Target, 50S ribosomal protein L7/L12 from candidate phyla bacteria: MPNKKISKTKLLTLKSELERLESTILRIKQTINEIITPEMQAEETGEQIIEGIFDGEFMVKDEKKYPIPPNYASKSKLVQGDKMKLKILADGSFIYKQIEPVERKNLVGVLEEDEKGYKVRVKDRSYRVLLASITYYNAQAGDNISIIVPENEDSKWAAVEGLV

Starting design, an 89-residue minibinder: SLTKRLLRQAIREALEGDPKELIYRLQGDPEADDDVRTYLAQAYYYFNIIAGDSGSVDPESEGDKLRFTFDSEADQQLFLDILQVLVDR

Modelled complex:
């Protein structure tokens, strides 16, 4: 069998050489870390902050649409137009935060369902709402729903505040 | 974990289905659904860095579905490769 060409002594020597190489690599990493400043390390790791605008479903920045966790968006009552921040940590973790809410107002309307999902009708206007919000409140078409919309701008989307 | 199982299933379904799509359907578990969407956002972020102007992916939401549409099979494969790396970490 092929592995019978290698003696125990040769295998132990190879193992020792591997351990020495690993130790050398560790020392090089430590030396680099002693020289690299925190500022240089941040640039190398690619830590990033992306600031964008919540469009009702996504955080939009420069034509890119970043998916927002739907239950986070629902619970945080994110409203279309809110400024948001996505922080990307050195280990790749994503942290979302609302950083500048729009001025907002409350409306009451009737929940409706169509082929695109759910909307809330307020007089002659309709507002799309997140499915996660409807599921959380266990709402049904026909229910009266309190929603939150931008105070000074038209919107396609509304946040759900709750059942009335 | 449930999150990683759901992501692996979405990858399998994309590989077996339309070569220009990836679809994730909400499962009704708030923590898992949010975790999956975060992984998909990470893959989207890294895709845009790696592909730059040479690739394209468009996310759309349709009720309980998040759909990624790719311009090419190569773009889908890149996105799925990134996602697989993230899942396997």
């Amino acid at each position: 069998m092929p592995n019978k060409k290698i003696s125990k002594t040769k295998l132990l020597t190879l193992k020792s050489e591997l351990e020495r190489l690993e130790s050398t690599i560790l020392r090089i990493k430590q030396t680099i870390n002693e020289i690299i400043t925190p500022e240089m390390q941040a640039e190398e790791t690619g830590e990033q902050i992306i600031e964008g605008i919540f469009d009702g479903e996504f955080m939009v920045k420069d034509e890119k649409k970043y998916p927002i966790p739907p239950n986070y968006a629902s619970k945080s009552k994110l409203v279309q137009g809110d400024k948001m921040k996505l922080k990307i940590l050195a280990d790749g973790s994503f942290i979302y935060k609302q950083i500048e809410p729009v001025e907002r107002k409350n409306l009451v309307g009737v929940l409706e369902e169509d082929e695109k999902g759910y909307k809330v009708r307020v007089k002659d206007r309709s507002y799309r709402v997140l499915l996660a919000s409807i599921t959380y409140y266990n709402a049904q078409a026909g229910d009266n729903i309190s929603i939150i919309v931008p105070e000074n701008e038209d919107s396609k989307w509304a946040a759900v505040e709750g059942l009335v | 974990s449930l999150t990683k199982r759901l992501l692996r299933q979405a990858i399998r379904e994309a590989l077996e289905g339309d070569p220009k799509e990836l679809i994730y359907r909400l499962q009704g578990d708030p923590e898992a659904d949010d975790d999956v969407r975060t992984y998909l956002a990470q893959a989207y972020y890294y895709f845009n860095i790696i592909a730059g102007d040479s690739g394209s992916v468009d996310p759309e939401s349709e009720g309980d579905k998040l759909r990624f549409t790719f311009d090419s099979e190569a773009d889908q494969q890149l996105f799925l490769d990134i996602l697989q790396v993230l899942v396997d970490r």

The site centres on the target's K64 to Y72 stretch, which includes three prolines, and on nearby I50, F58, I88 and F94. The binder lays its second helix across this surface, while its second strand meets target E57, F58 and K65. Every structure and outcome here is computed, by comparing modelled complexes, and none is measured.

## Mutant 1: D33E + D64E

Binder D33, in helix 2, grazes target N71, and loop residue D64 grazes target L131. How does lengthening both look for binding?

Prediction: Unremarkable, with binding about unchanged.

Both glutamates stay at the fringe, and binder P30 loses its contact with N71. The extra reach apparently finds nothing useful, and the starting design stays.

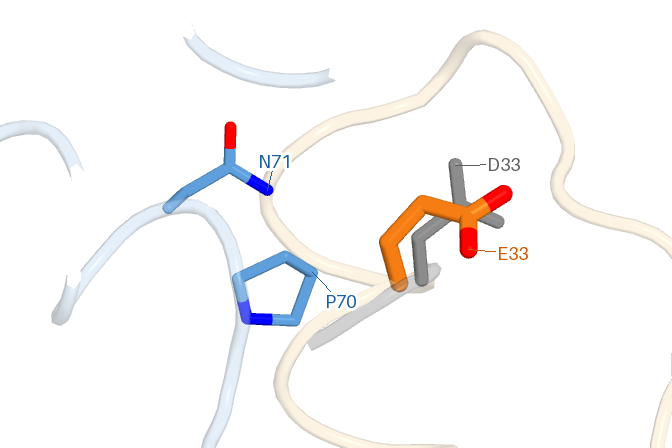
D33E near target P70 and N71, with the old side chain gray, the new one orange and target residues blue. Dashes in these pictures mark polar contacts in a single prediction; the description keeps to bonds found in a majority of the models.

## Mutant 2: T38I

Binder T38, in helix 2, only brushes target P69 and F94. Which binds more strongly, T38I or the starting design?

Prediction: The mutant appears stronger.

I38 nestles against P69, F94 and Y96, while binder R37 gains contact with target P69 and a hydrogen bond to the I68 backbone. Replacing a hydroxyl with hydrocarbon probably suits this patch of rings. T38I is carried forward.

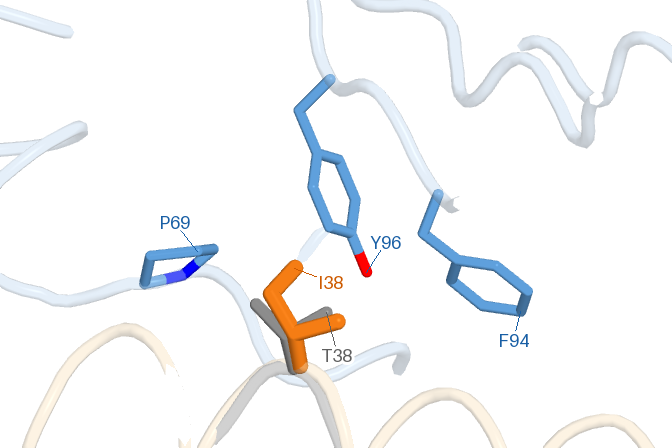
T38I with target P69, F94 and Y96.

## Mutant 3: L26Y + D29E

Both lie in a binder loop, where L26 lightly touches target P70 and L131 and D29 has no lasting contact. Does the pair weaken the interaction?

Prediction: No, the interaction tightens.

Y26 rests against target P70, L131 and A132 and hydrogen-bonds to N71 and T135, while E29 makes no stable contact. A ring tipped with a hydroxyl plausibly suits this mixed surface, though neither mutation is tested alone. Both are kept.

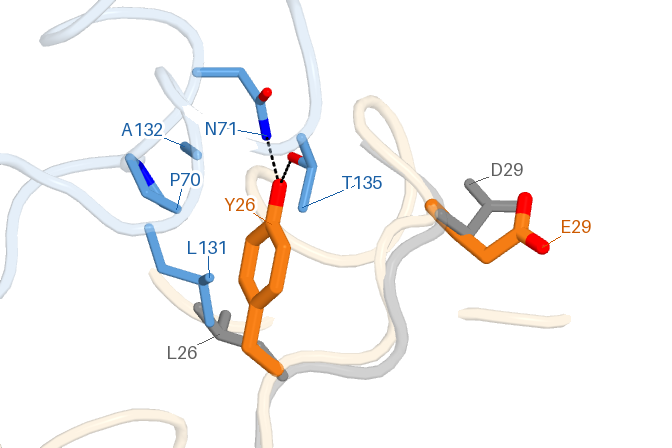
L26Y + D29E with target P70, N71, L131, A132 and T135.

## Mutant 4: R89E

The binder's last residue, R89, makes glancing contact with target D91. Does reversing its charge disrupt association?

Prediction: No, association is essentially unaffected.

E89 has no lasting target contact, so the arginine probably contributed little. The mutation is not kept.

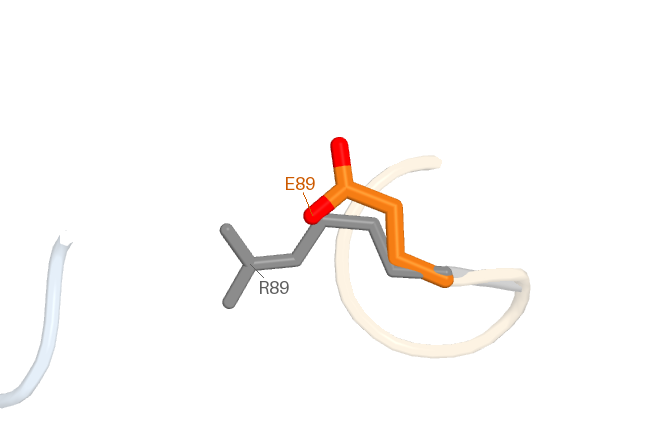
R89E, with no target residue close enough to be drawn.

## Mutant 5: I38M + Y44W

In helix 2, I38 sits against target P69, F94 and Y96. Y44 lies along target K64, K65 and Y66 and hydrogen-bonds to the K65 backbone. What happens to binding if we change both?

Prediction: It gets much weaker.

M38 keeps the same partners. W44 keeps the hydrogen bond but loses the packing, and binder P59 and S61 lose contacts with target K65 and F58 respectively. The bulkier ring may fit poorly and unsettle the nearby strand, though methionine could share the blame. Both are dropped.

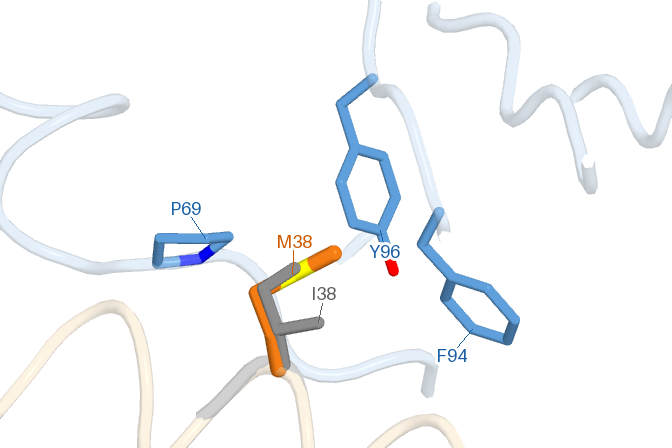
I38M with target P69, F94 and Y96.

## Mutant 6: Y45L + G63Q

Y45, in helix 2, contacts target I50, Y66, I88 and F94 and hydrogen-bonds to Q48. Loop residue G63 shares a backbone hydrogen bond with target K116. Does the mutant attach better than before?

Prediction: No, about as before.

L45 retains only Y66 and F94. Q63 keeps the backbone bond and also leans on K116, while binder I49 and V85 reach target T31 and I28. Either leucine suffices or these gains offset a loss. Neither mutation is kept.

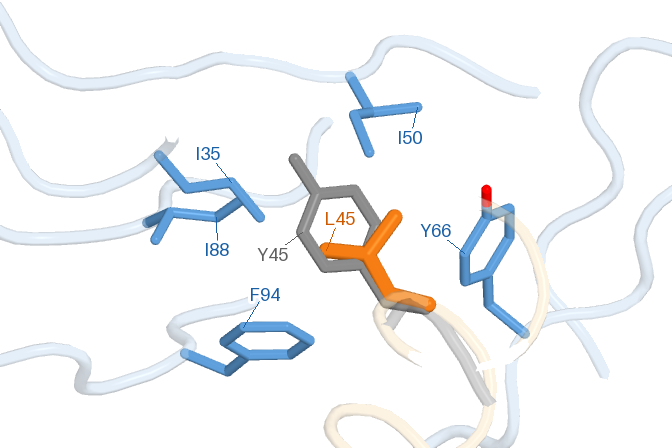
Y45L with target I50, Y66, I88 and F94.

## Mutant 7: Y45K + L66Q

Y45 occupies that same largely hydrophobic pocket, and binder L66, in strand 3, rests on target F58. How does this pair look for binding?

Prediction: Very poor; binding deteriorates sharply.

The mutant cannot be placed reliably on the target, so its contacts are unknown. Putting charged or polar groups against nonpolar surfaces is likely costly, but either mutation could be responsible. Both are discarded.

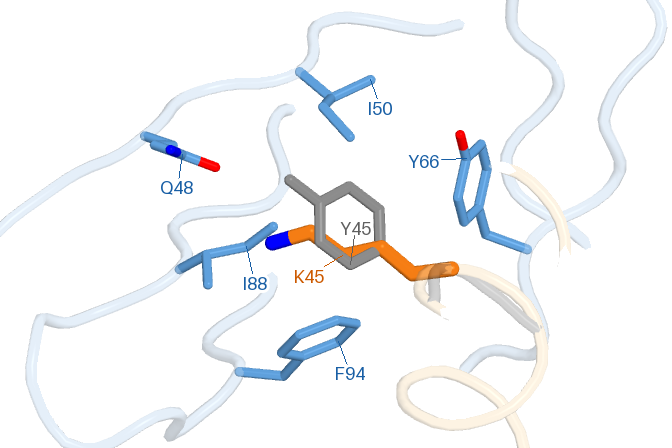
Y45K laid onto the earlier design's pose, with target Q48, I50, Y66, I88 and F94.

## Mutant 8: D34T + G63D

D34, in helix 2, touches target P69 and N71 and hydrogen-bonds to N71 and to the backbone of N71 and Y72. G63 has its backbone bond to target K116. Which binds more strongly, this mutant or the best design so far?

Prediction: The best design so far, by a wide margin.

T34 keeps only P69, D63 trades K116 for L131, and binder Y26 loses its hold on P70, N71 and L131. Threonine probably cannot replace the carboxylate's hydrogen bonds, although D63 may also hurt. Neither is kept.

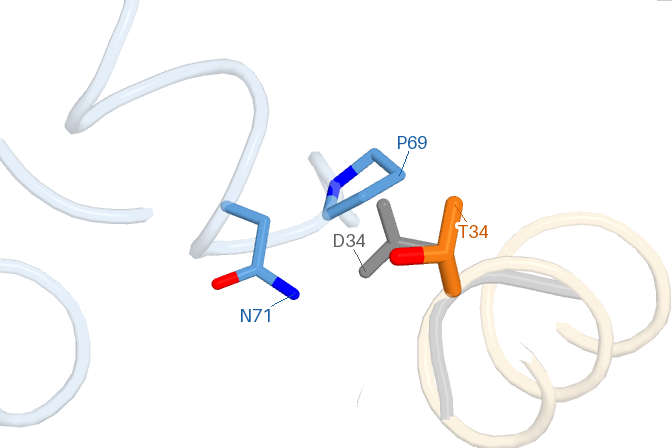
D34T with target P69 and N71.

## Mutant 9: D34F + L66K

Again D34 is bonded to target N71 and Y72, and binder L66 lies against target F58. Do these mutations weaken the interaction?

Prediction: Yes, severely.

No dependable binding arrangement emerges. Phenylalanine cannot reproduce the aspartate's hydrogen bonds, and lysine brings charge to a hydrophobic contact, so either or both may be at fault. The pair is dropped.

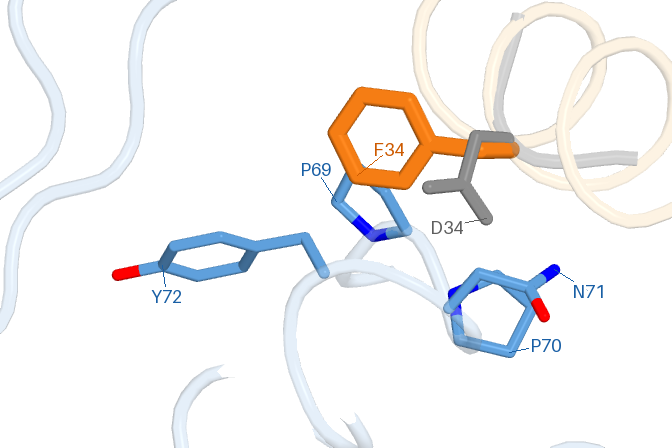
D34F laid onto the earlier design's pose, with target P69, P70, N71 and Y72.

## Mutant 10: P59A + R89Y

P59, in strand 2, sits against target F58 and K65, with a backbone hydrogen bond to K65. R89 skims target D91. Does changing them disrupt association?

Prediction: Yes, association weakens.

A59 keeps F58 and the hydrogen bond but no longer packs against K65, and binder D58 loses its salt bridge to that lysine. Y89 finds no regular partner. Proline's rigid ring may hold the strand in place, though its effect is not isolated. Neither mutation stays.

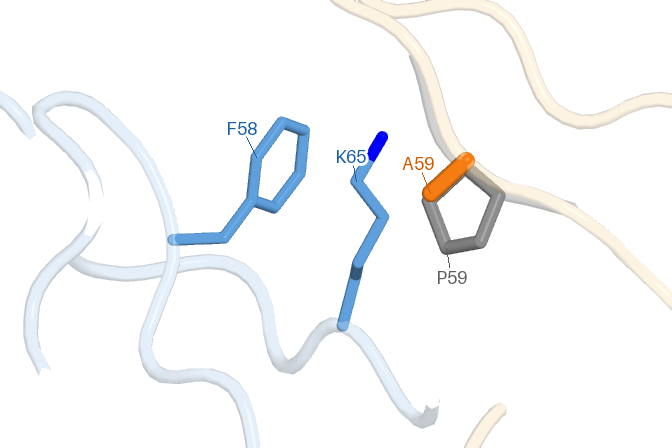
P59A with target F58 and K65.

## Mutant 11: R37Y

R37, in helix 2, touches target P69 and P70 and hydrogen-bonds to the I68 backbone. What happens to binding with tyrosine here?

Prediction: It improves.

Y37 gives up the hydrogen bond but spans P67, P69 and P70. Aromatic rings stack well on prolines, which likely outweighs the loss. R37Y joins the best design so far.

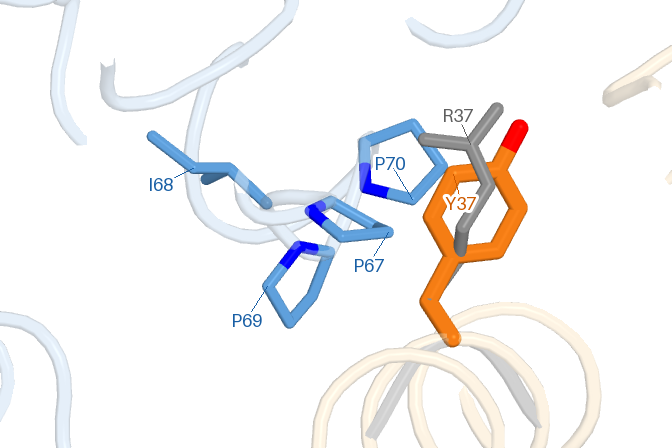
R37Y with target P67, I68, P69 and P70.

## Mutant 12: D34W + Y37M

D34 bonds to target N71 and Y72, and Y37 covers the three prolines. Does this mutant attach better than before?

Prediction: No, it attaches far less well.

W34 touches P69 and Y72 without hydrogen bonds, M37 misses P67, and binder Y26 loses N71, L131 and A132. New contacts from binder Y44, Y46 and I50 do not compensate. Losing D34's bonds is a likely cause, with M37 possibly adding to it. Both mutations are dropped.

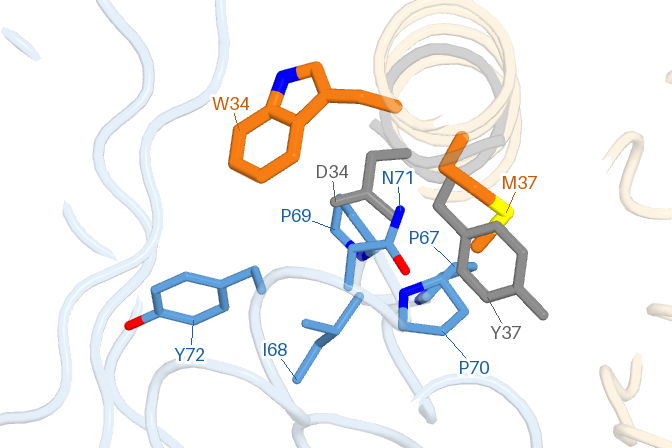
D34W + Y37M with target P67 through Y72.

## Mutant 13: Q42K + S61R

Q42, in helix 2, touches target F94 and hydrogen-bonds to the G92 backbone. S61, in strand 2, touches target F58 and hydrogen-bonds to E57. How do two positive charges look for binding?

Prediction: Unremarkable; binding is about the same.

K42 keeps F94 but loses its hydrogen bond. R61 leaves F58, forms a salt bridge with E57 and reaches target W157, while binder P30 gains a backbone bond to N71. Gains and losses may cancel, and the pair is not kept.

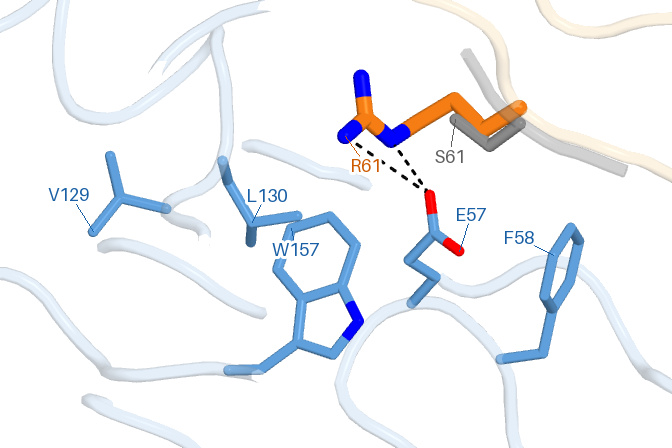
S61R with target E57, F58 and W157.

## Mutant 14: Y46K

Y46, in helix 2, leans on target I36. Which binds more strongly, Y46K or the best design so far?

Prediction: Neither; they look equivalent.

K46 merely brushes target I35, and binder Y37 loses P67. The tyrosine's contact seems dispensable, but lysine offers no gain, so Y46 stays.

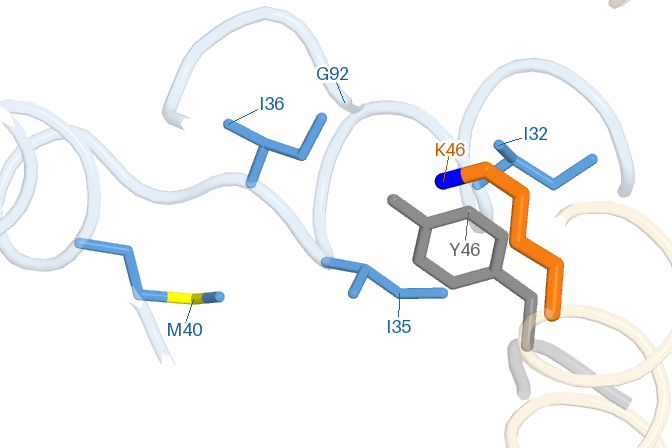
Y46K with target I32, I35 and I36.

## Mutant 15: Q42F + R89W

Q42 contacts target G92 and F94, and R89 now grazes target I36. Do two aromatic replacements weaken the interaction?

Prediction: Yes, they weaken it.

F42 lies against G92 and F94 without the hydrogen bond, W89 has no settled contact, and the binder shifts on the target. K42 lost that bond too without an overall penalty, so ring bulk may matter more here, but the contacts do not settle the cause. Neither is kept.

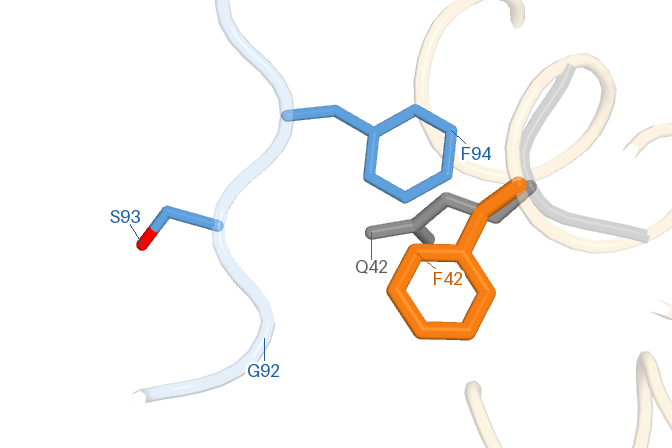
Q42F with target G92, S93 and F94.

## The resulting design

The best design overall carries L26Y + D29E + R37Y + T38I. It has a confidently modelled interface and is predicted to bind far better than the start.

Final sequence: SLTKRLLRQAIREALEGDPKELIYRYQGEPEADDDVYIYLAQAYYYFNIIAGDSGSVDPESEGDKLRFTFDSEADQQLFLDILQVLVDR

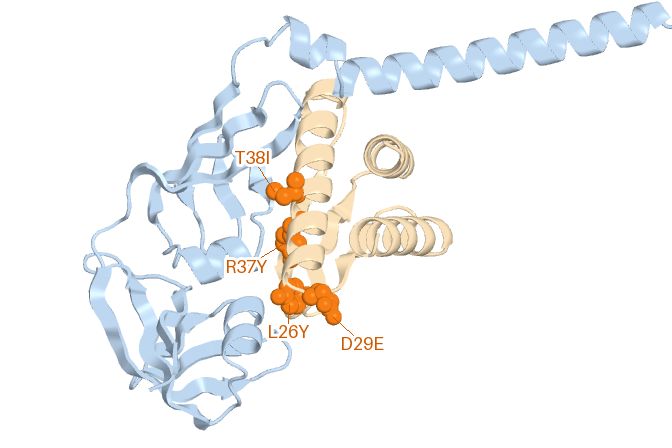
The final complex, with the target pale blue, the binder pale orange and side chains that differ from the start as orange spheres.

## What this target wants

The predictions favor covering the target's prolines and aromatic rings with well-fitted nonpolar surface. The clearest cases are tyrosine at binder position 37, over P67, P69 and P70, and isoleucine at 38, against P69, F94 and Y96. Tyrosine at 26, introduced alongside E29, extends the interface to L131 and A132.

They also favor keeping binder D34 for its hydrogen bonds to target N71 and Y72, Y44 and P59 around target K65, and hydrophobic residues at 45 and 66. This evidence comes from paired mutations, so it is less certain. Binder positions 33, 46, 61 and 64 tolerate the changes tried, as 89 tolerates glutamate, with no predicted gain.

The changes to avoid, on these predictions, are replacing D34, putting polar or charged groups at 45 and 66, removing the proline at 59, and adding ring bulk at 42 or 44.